# An antibody Fv against a type III secretion protein

The target is a type III secretion protein from Enterobacterales, possibly just one domain of it. The site lies mostly on β-strands, where aromatic and aliphatic side chains sit among charged ones, and extends into adjoining loops.

Target sequence: MMTNFPDAVQQLFRRLSLEEPKDNSGLVSLKVGEQGIHITEYPKNKILMFCHIDQAKIDGIPVLFQQNMFSEISLKPILAQEDVNHDWVLWNRQDLNKSSVESLYQQLELLSYSSDQILSGDVTAGKKIPSQGMTMSTRHWYQS

Starting Fv: VH: QITLKESGPTLVKPTQTLTLTCTVSGFSLSSYDVHWIRQPPGKALEWLGVIYLDGDKEYNAAFMSRLTITKDNSKNQVVLTMNNMDPVDTATYYCARDTGLRPVFVYWGQGTLVTVSS VL: DIQMTQSPSSLSASVGDRVTITCKASQDISKYLAWYQQKPGKAPKLLIYDATNRVTGVPDRFSGSGYGTDFTFTISSLQPEDIATYFCQQGFDAPWTFGQGTKLEIK

All structures and outcomes here are computed, and none has been measured at the bench. Residues are numbered sequentially along each chain, not by an antibody scheme. The starting Fv serves as the current lead until a variant outranks it.

## Salt bridges and the hydrophobic face

The first step is light-chain Asp93Ser, removing a CDR-L3 salt bridge to target Lys44. As a result, predicted affinity is essentially neither gained nor lost, and the swap is not kept. The serine has no steady partner, and light-chain Trp96 loses contact with target Tyr42, so both interactions look dispensable here.

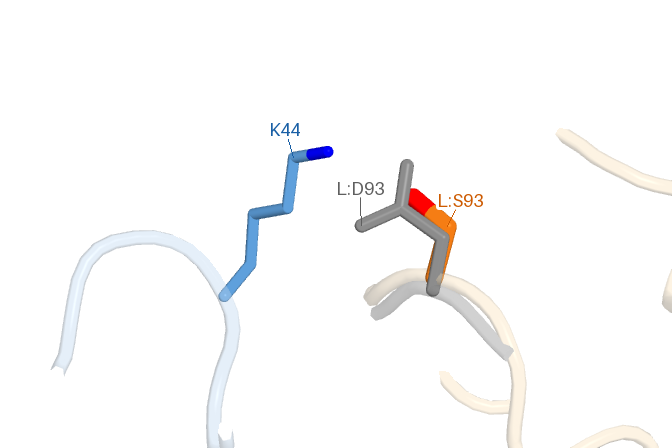
Light-chain Asp93Ser beside target Lys44, with the old side chain gray, the new one orange and the target blue. Each close-up shows one of several predicted models, with close polar atoms joined by dashes; the text counts only contacts that most of the models share.

Next, heavy-chain Asp33Ser removes a CDR-H1 salt bridge to target Arg93, while light-chain Tyr49Met replaces a framework ring resting on target Val84. With these swaps, the binder is predicted to bind far less tightly, and both are dropped. The model finds no reliable placement. Leaving the arginine unpaired may be costly, but the two effects cannot be separated.

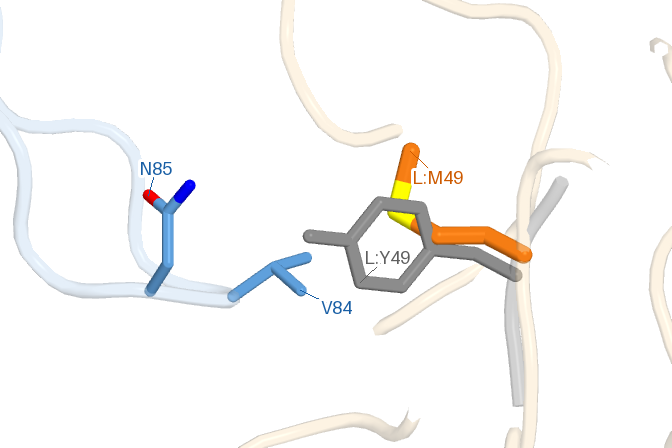
Light-chain Tyr49Met with target Val84 and Asn85.

Heavy-chain Leu101Asn changes the CDR-H3 residue nestled against target Leu48, Phe50, Val89 and Trp91, and comes with light-chain Val55Phe, at a contact with target Val84. The modelled association deteriorates sharply, so the lead stands. No convincing complex emerges. An amide probably suits that greasy patch poorly, though the bulkier phenylalanine could also contribute.

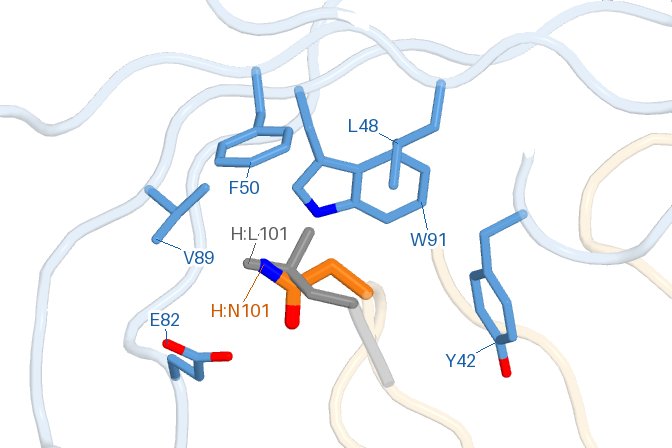
Heavy-chain Leu101Asn among target Tyr42, Leu48, Phe50, Glu82, Val89 and Trp91.

## Around target Val84 and Trp91

Binding is next evaluated for light-chain Tyr49Ile alone, at the contact with target Val84. The swap is predicted to hurt and is set aside. Isoleucine still reaches the valine, which suggests that hydrophobic contact alone does not replace what tyrosine offers.

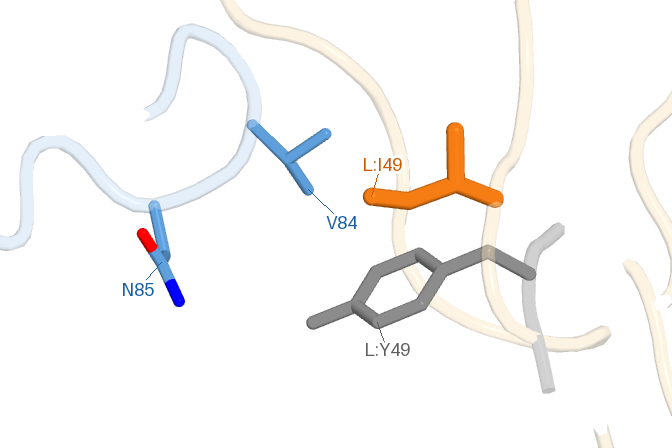
Light-chain Tyr49Ile with target Val84 and Asn85.

Heavy-chain Leu53Phe enlarges a CDR-H2 side chain lying against target Trp91. The calculation places it below the current lead, and leucine stays. The variant's position is uncertain, so poor accommodation of the rigid ring is only a guess.

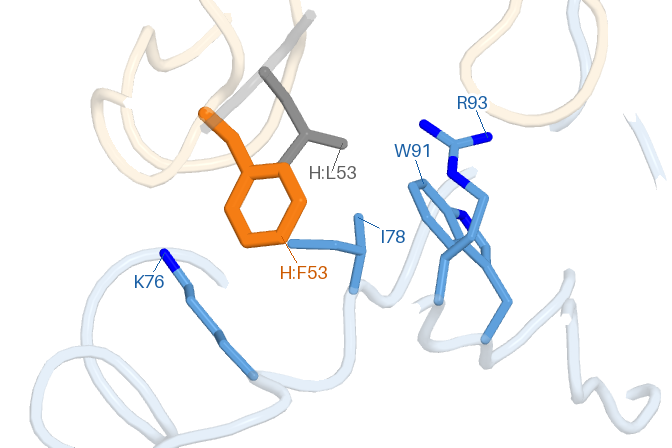
Heavy-chain Leu53Phe near target Lys76, Ile78, Trp91 and Arg93.

The next step combines heavy-chain Ser30Arg with light-chain Tyr49Phe and Thr56Ala. The serine has no steady partner and the tyrosine touches target Val84; the threonine hydrogen-bonds to that valine's backbone and leans on target His86. Predicted affinity falls, and nothing is kept. The geometry is unresolved; losing the light-chain hydroxyls could matter, as could adding the arginine.

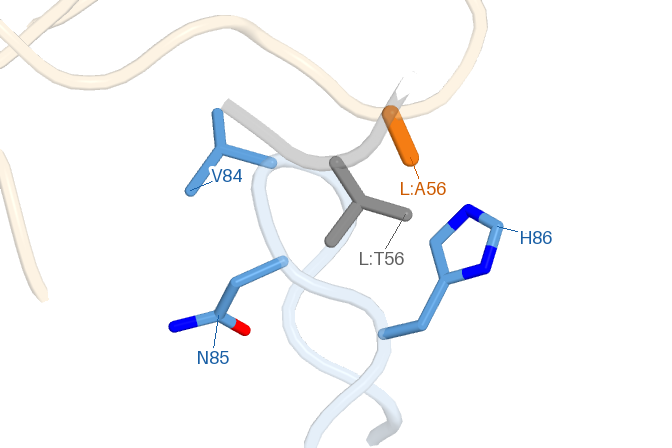
Light-chain Thr56Ala with target Val84, Asn85 and His86.

Light-chain Tyr49Arg puts a charge where the ring meets target Val84. With it, the binder is expected to bind less tightly, so tyrosine remains. There is no dependable structure to inspect, but a flexible cation may be a poor substitute for a flat ring, even with target acids nearby.

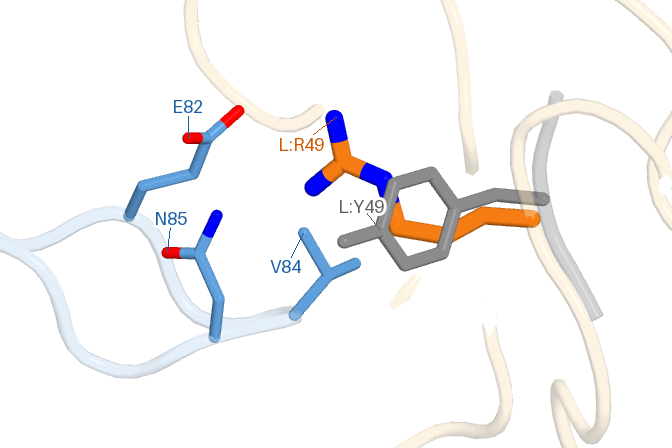
Light-chain Tyr49Arg, laid onto the earlier design's pose, near target Glu82, Val84 and Asn85.

## The heavy-chain loops and target Arg93

Heavy-chain Asp33Tyr, Leu53Arg and Tyr107His together alter the salt bridge to target Arg93, the contact with target Trp91, and a ring that touches and hydrogen-bonds to target Asp83. The computed association deteriorates badly, and all are discarded. The model cannot settle on an arrangement. Removing an acid and adding a base near the target's arginine plausibly causes repulsion, though no swap is isolated.

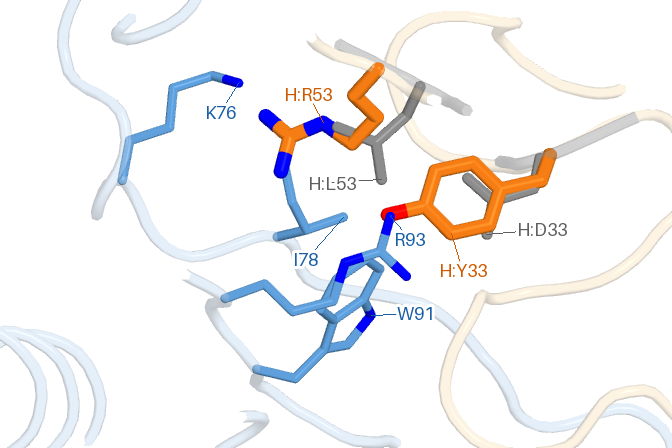
Heavy-chain Leu53Arg and Asp33Tyr, laid onto the earlier design's pose, with target Lys76, Ile78, Trp91 and Arg93.

Heavy-chain Tyr52Asp trades a ring lying against target Pro43 and Lys46 for a short acid. This is predicted to help binding, and the variant becomes the current lead. The aspartate only grazes target Arg93. Elsewhere, heavy-chain Ser30 and Gly100 gain backbone hydrogen bonds to target Lys76 and Arg93 respectively, and heavy-chain Arg102 meets target Tyr42. Heavy-chain Leu53 leaves target Trp91, while heavy-chain Asp56 loses both its bridge to target Lys46 and its unfavorable approach to target Asp95. The gain may reflect this resettling, or added negative charge in a basic neighborhood.

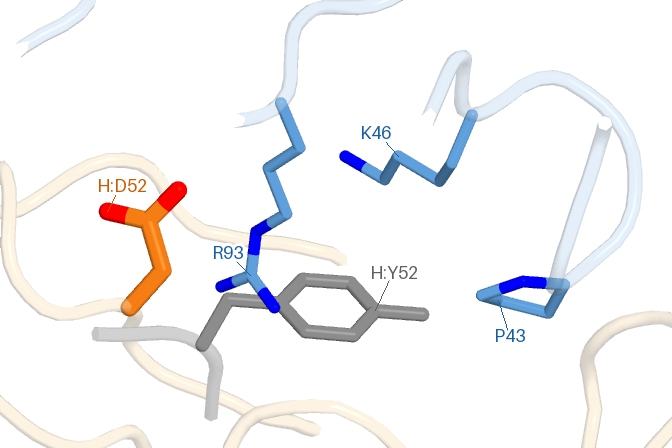
Heavy-chain Tyr52Asp with target Pro43, Lys46 and Arg93.

Heavy-chain Ser30Thr and Gly100Pro then change the residues making those backbone bonds to target Lys76 and Arg93. The prediction puts the pair above the current lead, and both carry forward. Threonine just brushes target Ile78, while proline lies against target Trp91. Heavy-chain Asp52 now bridges to target Arg93, heavy-chain Leu53 regains the tryptophan, and heavy-chain Tyr32 bonds to the backbone of target Gln81, although heavy-chain Leu101 and Arg102 give up some packing. Proline may stiffen CDR-H3 while adding nonpolar surface, but the threonine could share the credit.

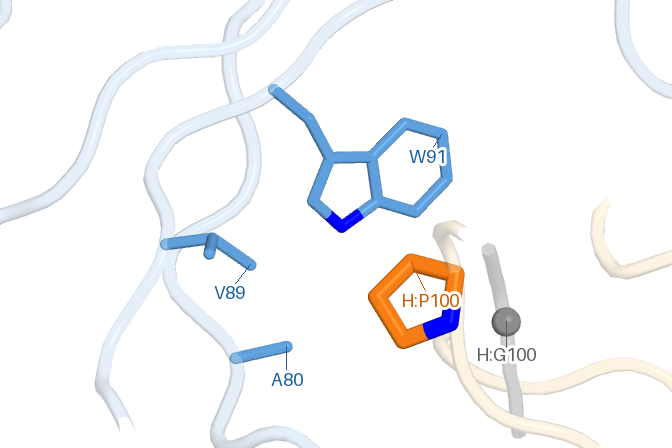
Heavy-chain Gly100Pro with target Ala80, Val89 and Trp91.

## Around target Lys46 and Asp83

Heavy-chain Asp56Arg reverses a charge that, in this lead, again pairs with target Lys46 and sits near target Asp95. Alongside it, heavy-chain Thr99Asn changes a contact with target Asp83. Predicted affinity is about unchanged, and neither is adopted. The arginine finds no lasting partner, while asparagine hydrogen-bonds to the backbone of target Asp83 and Val84. Heavy-chain Leu101 recovers packing as heavy-chain Pro100 leaves target Trp91, so gains and losses may cancel.

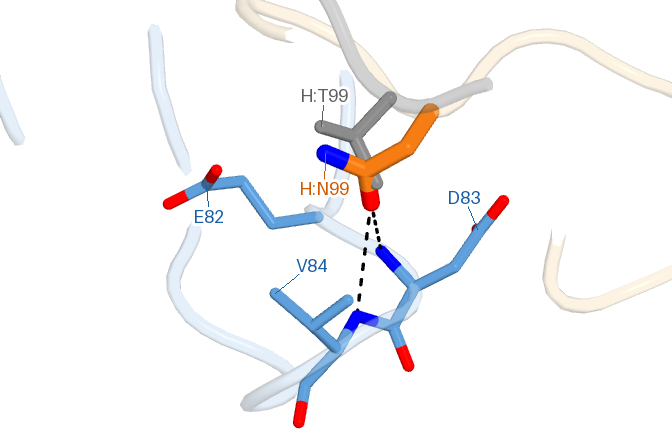
Heavy-chain Thr99Asn with target Glu82, Asp83 and Val84.

Heavy-chain Asp52Tyr restores the ring in place of an acid now bridging target Lys46 and Arg93. It comes with light-chain Gly91Ala, where glycine has no steady contact, and light-chain Trp96Phe, where tryptophan touches target Tyr42. With these swaps, the modelled binder binds more tightly and becomes the current lead. The tyrosine rests on target Lys46, the alanine on target Tyr42 and the phenylalanine on target Pro43. Heavy-chain Asp56 switches to target Lys98 and heavy-chain Leu101 regains target Leu48 and Val89, while heavy-chain Tyr32 and Asp98 lose hydrogen bonds. Since aspartate earlier beat tyrosine on its own, a better CDR-L3 fit is a tempting but unproven explanation.

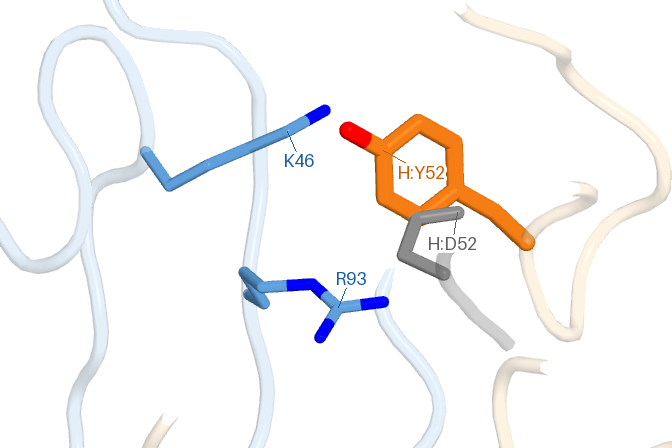
Heavy-chain Asp52Tyr with target Lys46 and Arg93.

Heavy-chain Tyr107Phe removes the hydroxyl from a ring that now simply leans on target Asp83. In the model this neither helps nor hurts binding appreciably, and tyrosine is retained. Phenylalanine makes the same contact, so the hydroxyl seems to add little.

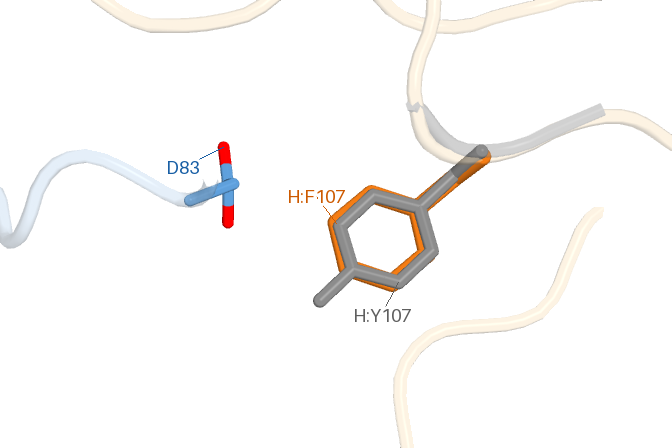
Heavy-chain Tyr107Phe beside target Asp83.

## CDR-H3, CDR-L3 and their neighbors

Heavy-chain Leu53Ala shortens a contact with target Trp91, and heavy-chain Leu101Pro replaces the side chain spanning target Leu48, Phe50, Glu82, Val89 and Trp91. Light-chain Lys31Asn, at a position without steady contact, accompanies them. The computed ranking puts this variant below the current lead, which stays. The binder shifts, with alanine only skimming target Trp91 and Arg93, and proline holding just target Phe50. Reduced hydrophobic coverage is the likely cost.

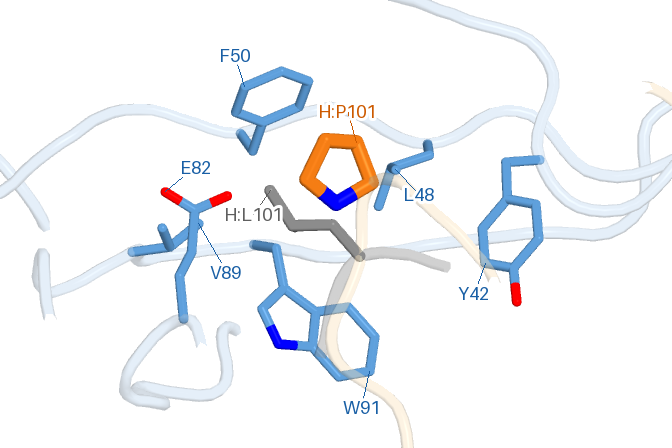
Heavy-chain Leu101Pro among target Tyr42, Leu48, Phe50, Glu82, Val89 and Trp91.

Heavy-chain Leu101Pro appears again at that patch, now with heavy-chain Pro103Phe and light-chain Tyr32Ser. The outgoing proline touches target Tyr42 and Pro43, and the outgoing tyrosine also meets target Tyr42. A great deal of predicted affinity is lost, and the set is rejected. The binder sits differently: the new proline contacts target Thr40, Tyr42, Leu48 and Phe50, phenylalanine meets target Tyr42, and serine has no stable partner. Together these swaps probably dismantle the packing that orients the Fv.

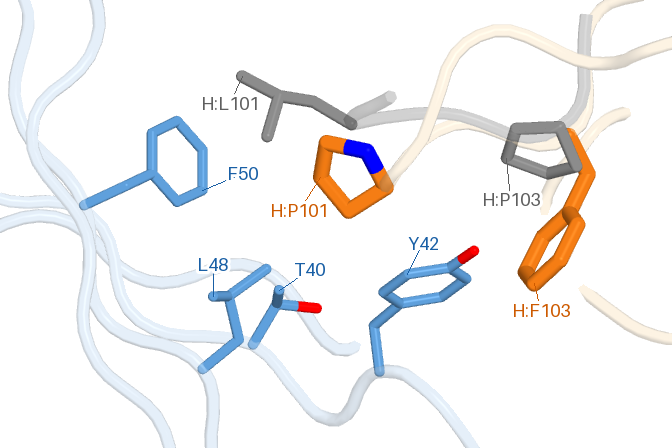
Heavy-chain Leu101Pro and Pro103Phe, with the old binder laid onto the new pose, near target Thr40, Tyr42, Leu48 and Phe50.

Heavy-chain Glu58Asp shortens an acid with no steady partner, while light-chain Asp93Ser changes a residue now resting against target Lys44. The predicted association holds about level, and the lead is unchanged. The new aspartate hardly reaches target Lys46, and the serine grazes target Pro43 and Lys44, suggesting that both positions are peripheral.

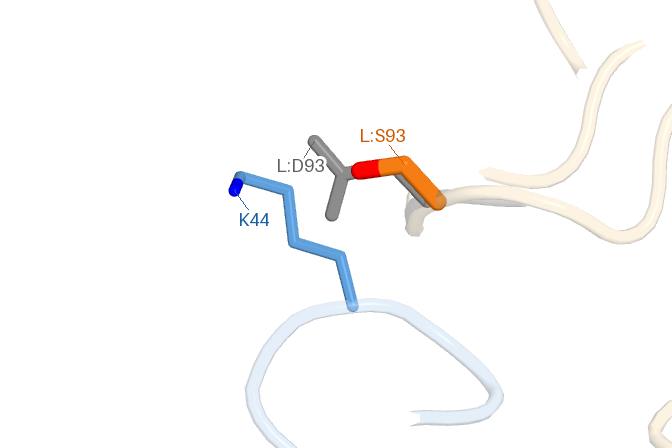
Light-chain Asp93Ser beside target Lys44.

Heavy-chain Pro100Gln replaces the ring seated against target Ala80, Glu82 and Trp91. It is computed to hurt binding, so proline stays. Of those partners, glutamine keeps only the tryptophan, and polar contacts elsewhere are reshuffled. This single swap supports the idea that proline's compact shape or rigidity suits the site.

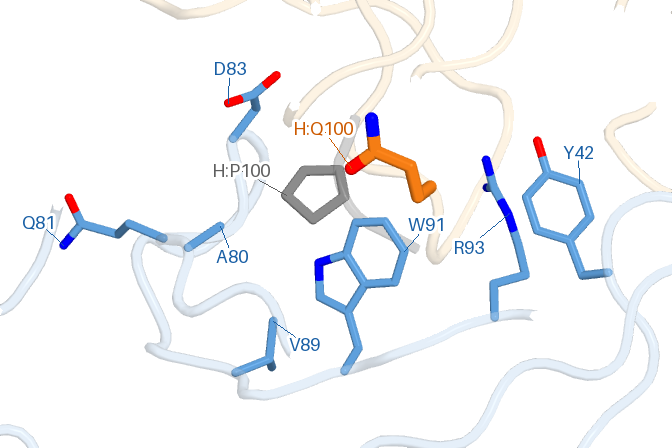
Heavy-chain Pro100Gln with target residues including Ala80, Val89, Trp91 and Arg93.

## What the target surface favors

The best design is the lead from the twelfth step, predicted to bind far better than the start. It carries heavy-chain Ser30Thr and Gly100Pro plus light-chain Gly91Ala and Trp96Phe, with heavy-chain position 52 back at tyrosine. Its interface is modelled with confidence.

Final Fv: VH: QITLKESGPTLVKPTQTLTLTCTVSGFSLTSYDVHWIRQPPGKALEWLGVIYLDGDKEYNAAFMSRLTITKDNSKNQVVLTMNNMDPVDTATYYCARDTPLRPVFVYWGQGTLVTVSS VL: DIQMTQSPSSLSASVGDRVTITCKASQDISKYLAWYQQKPGKAPKLLIYDATNRVTGVPDRFSGSGYGTDFTFTISSLQPEDIATYFCQQAFDAPFTFGQGTKLEIK

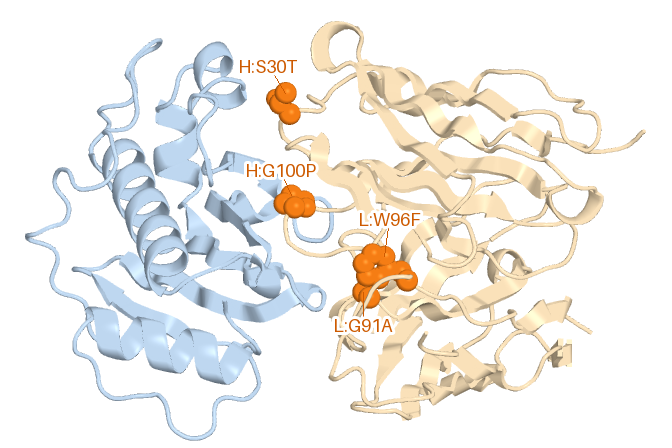
The whole final complex, with the target pale blue, the binder pale orange and side chains that differ from the start as orange spheres.

The predictions favor a compact nonpolar center, with heavy-chain Pro100, Leu101 and Leu53 around target Trp91 and its hydrophobic neighbors. At target Tyr42 and Pro43, they favor close packing from heavy-chain Pro103 and light-chain Tyr32, Ala91 and Phe96, although these were only varied in combinations. At target Val84, light-chain Tyr49 is preferred over isoleucine or arginine, with light-chain Val55 alongside and light-chain Thr56 bonding to the target backbone.

Complementary charges surround this center: heavy-chain Asp33 pairs with target Arg93, while heavy-chain Arg97 and Arg102, neither of them varied, pair with target Asp83 and Glu82. Heavy-chain position 52 can take an acid or a tyrosine, and the swaps tried at heavy-chain 56, 58 and 99 and light-chain 93 appear tolerated, as does phenylalanine at heavy-chain 107. The predictions argue against shortened or polar side chains on the hydrophobic patch, a bulkier ring at heavy-chain 53, and combinations that remove the acid at heavy-chain 33.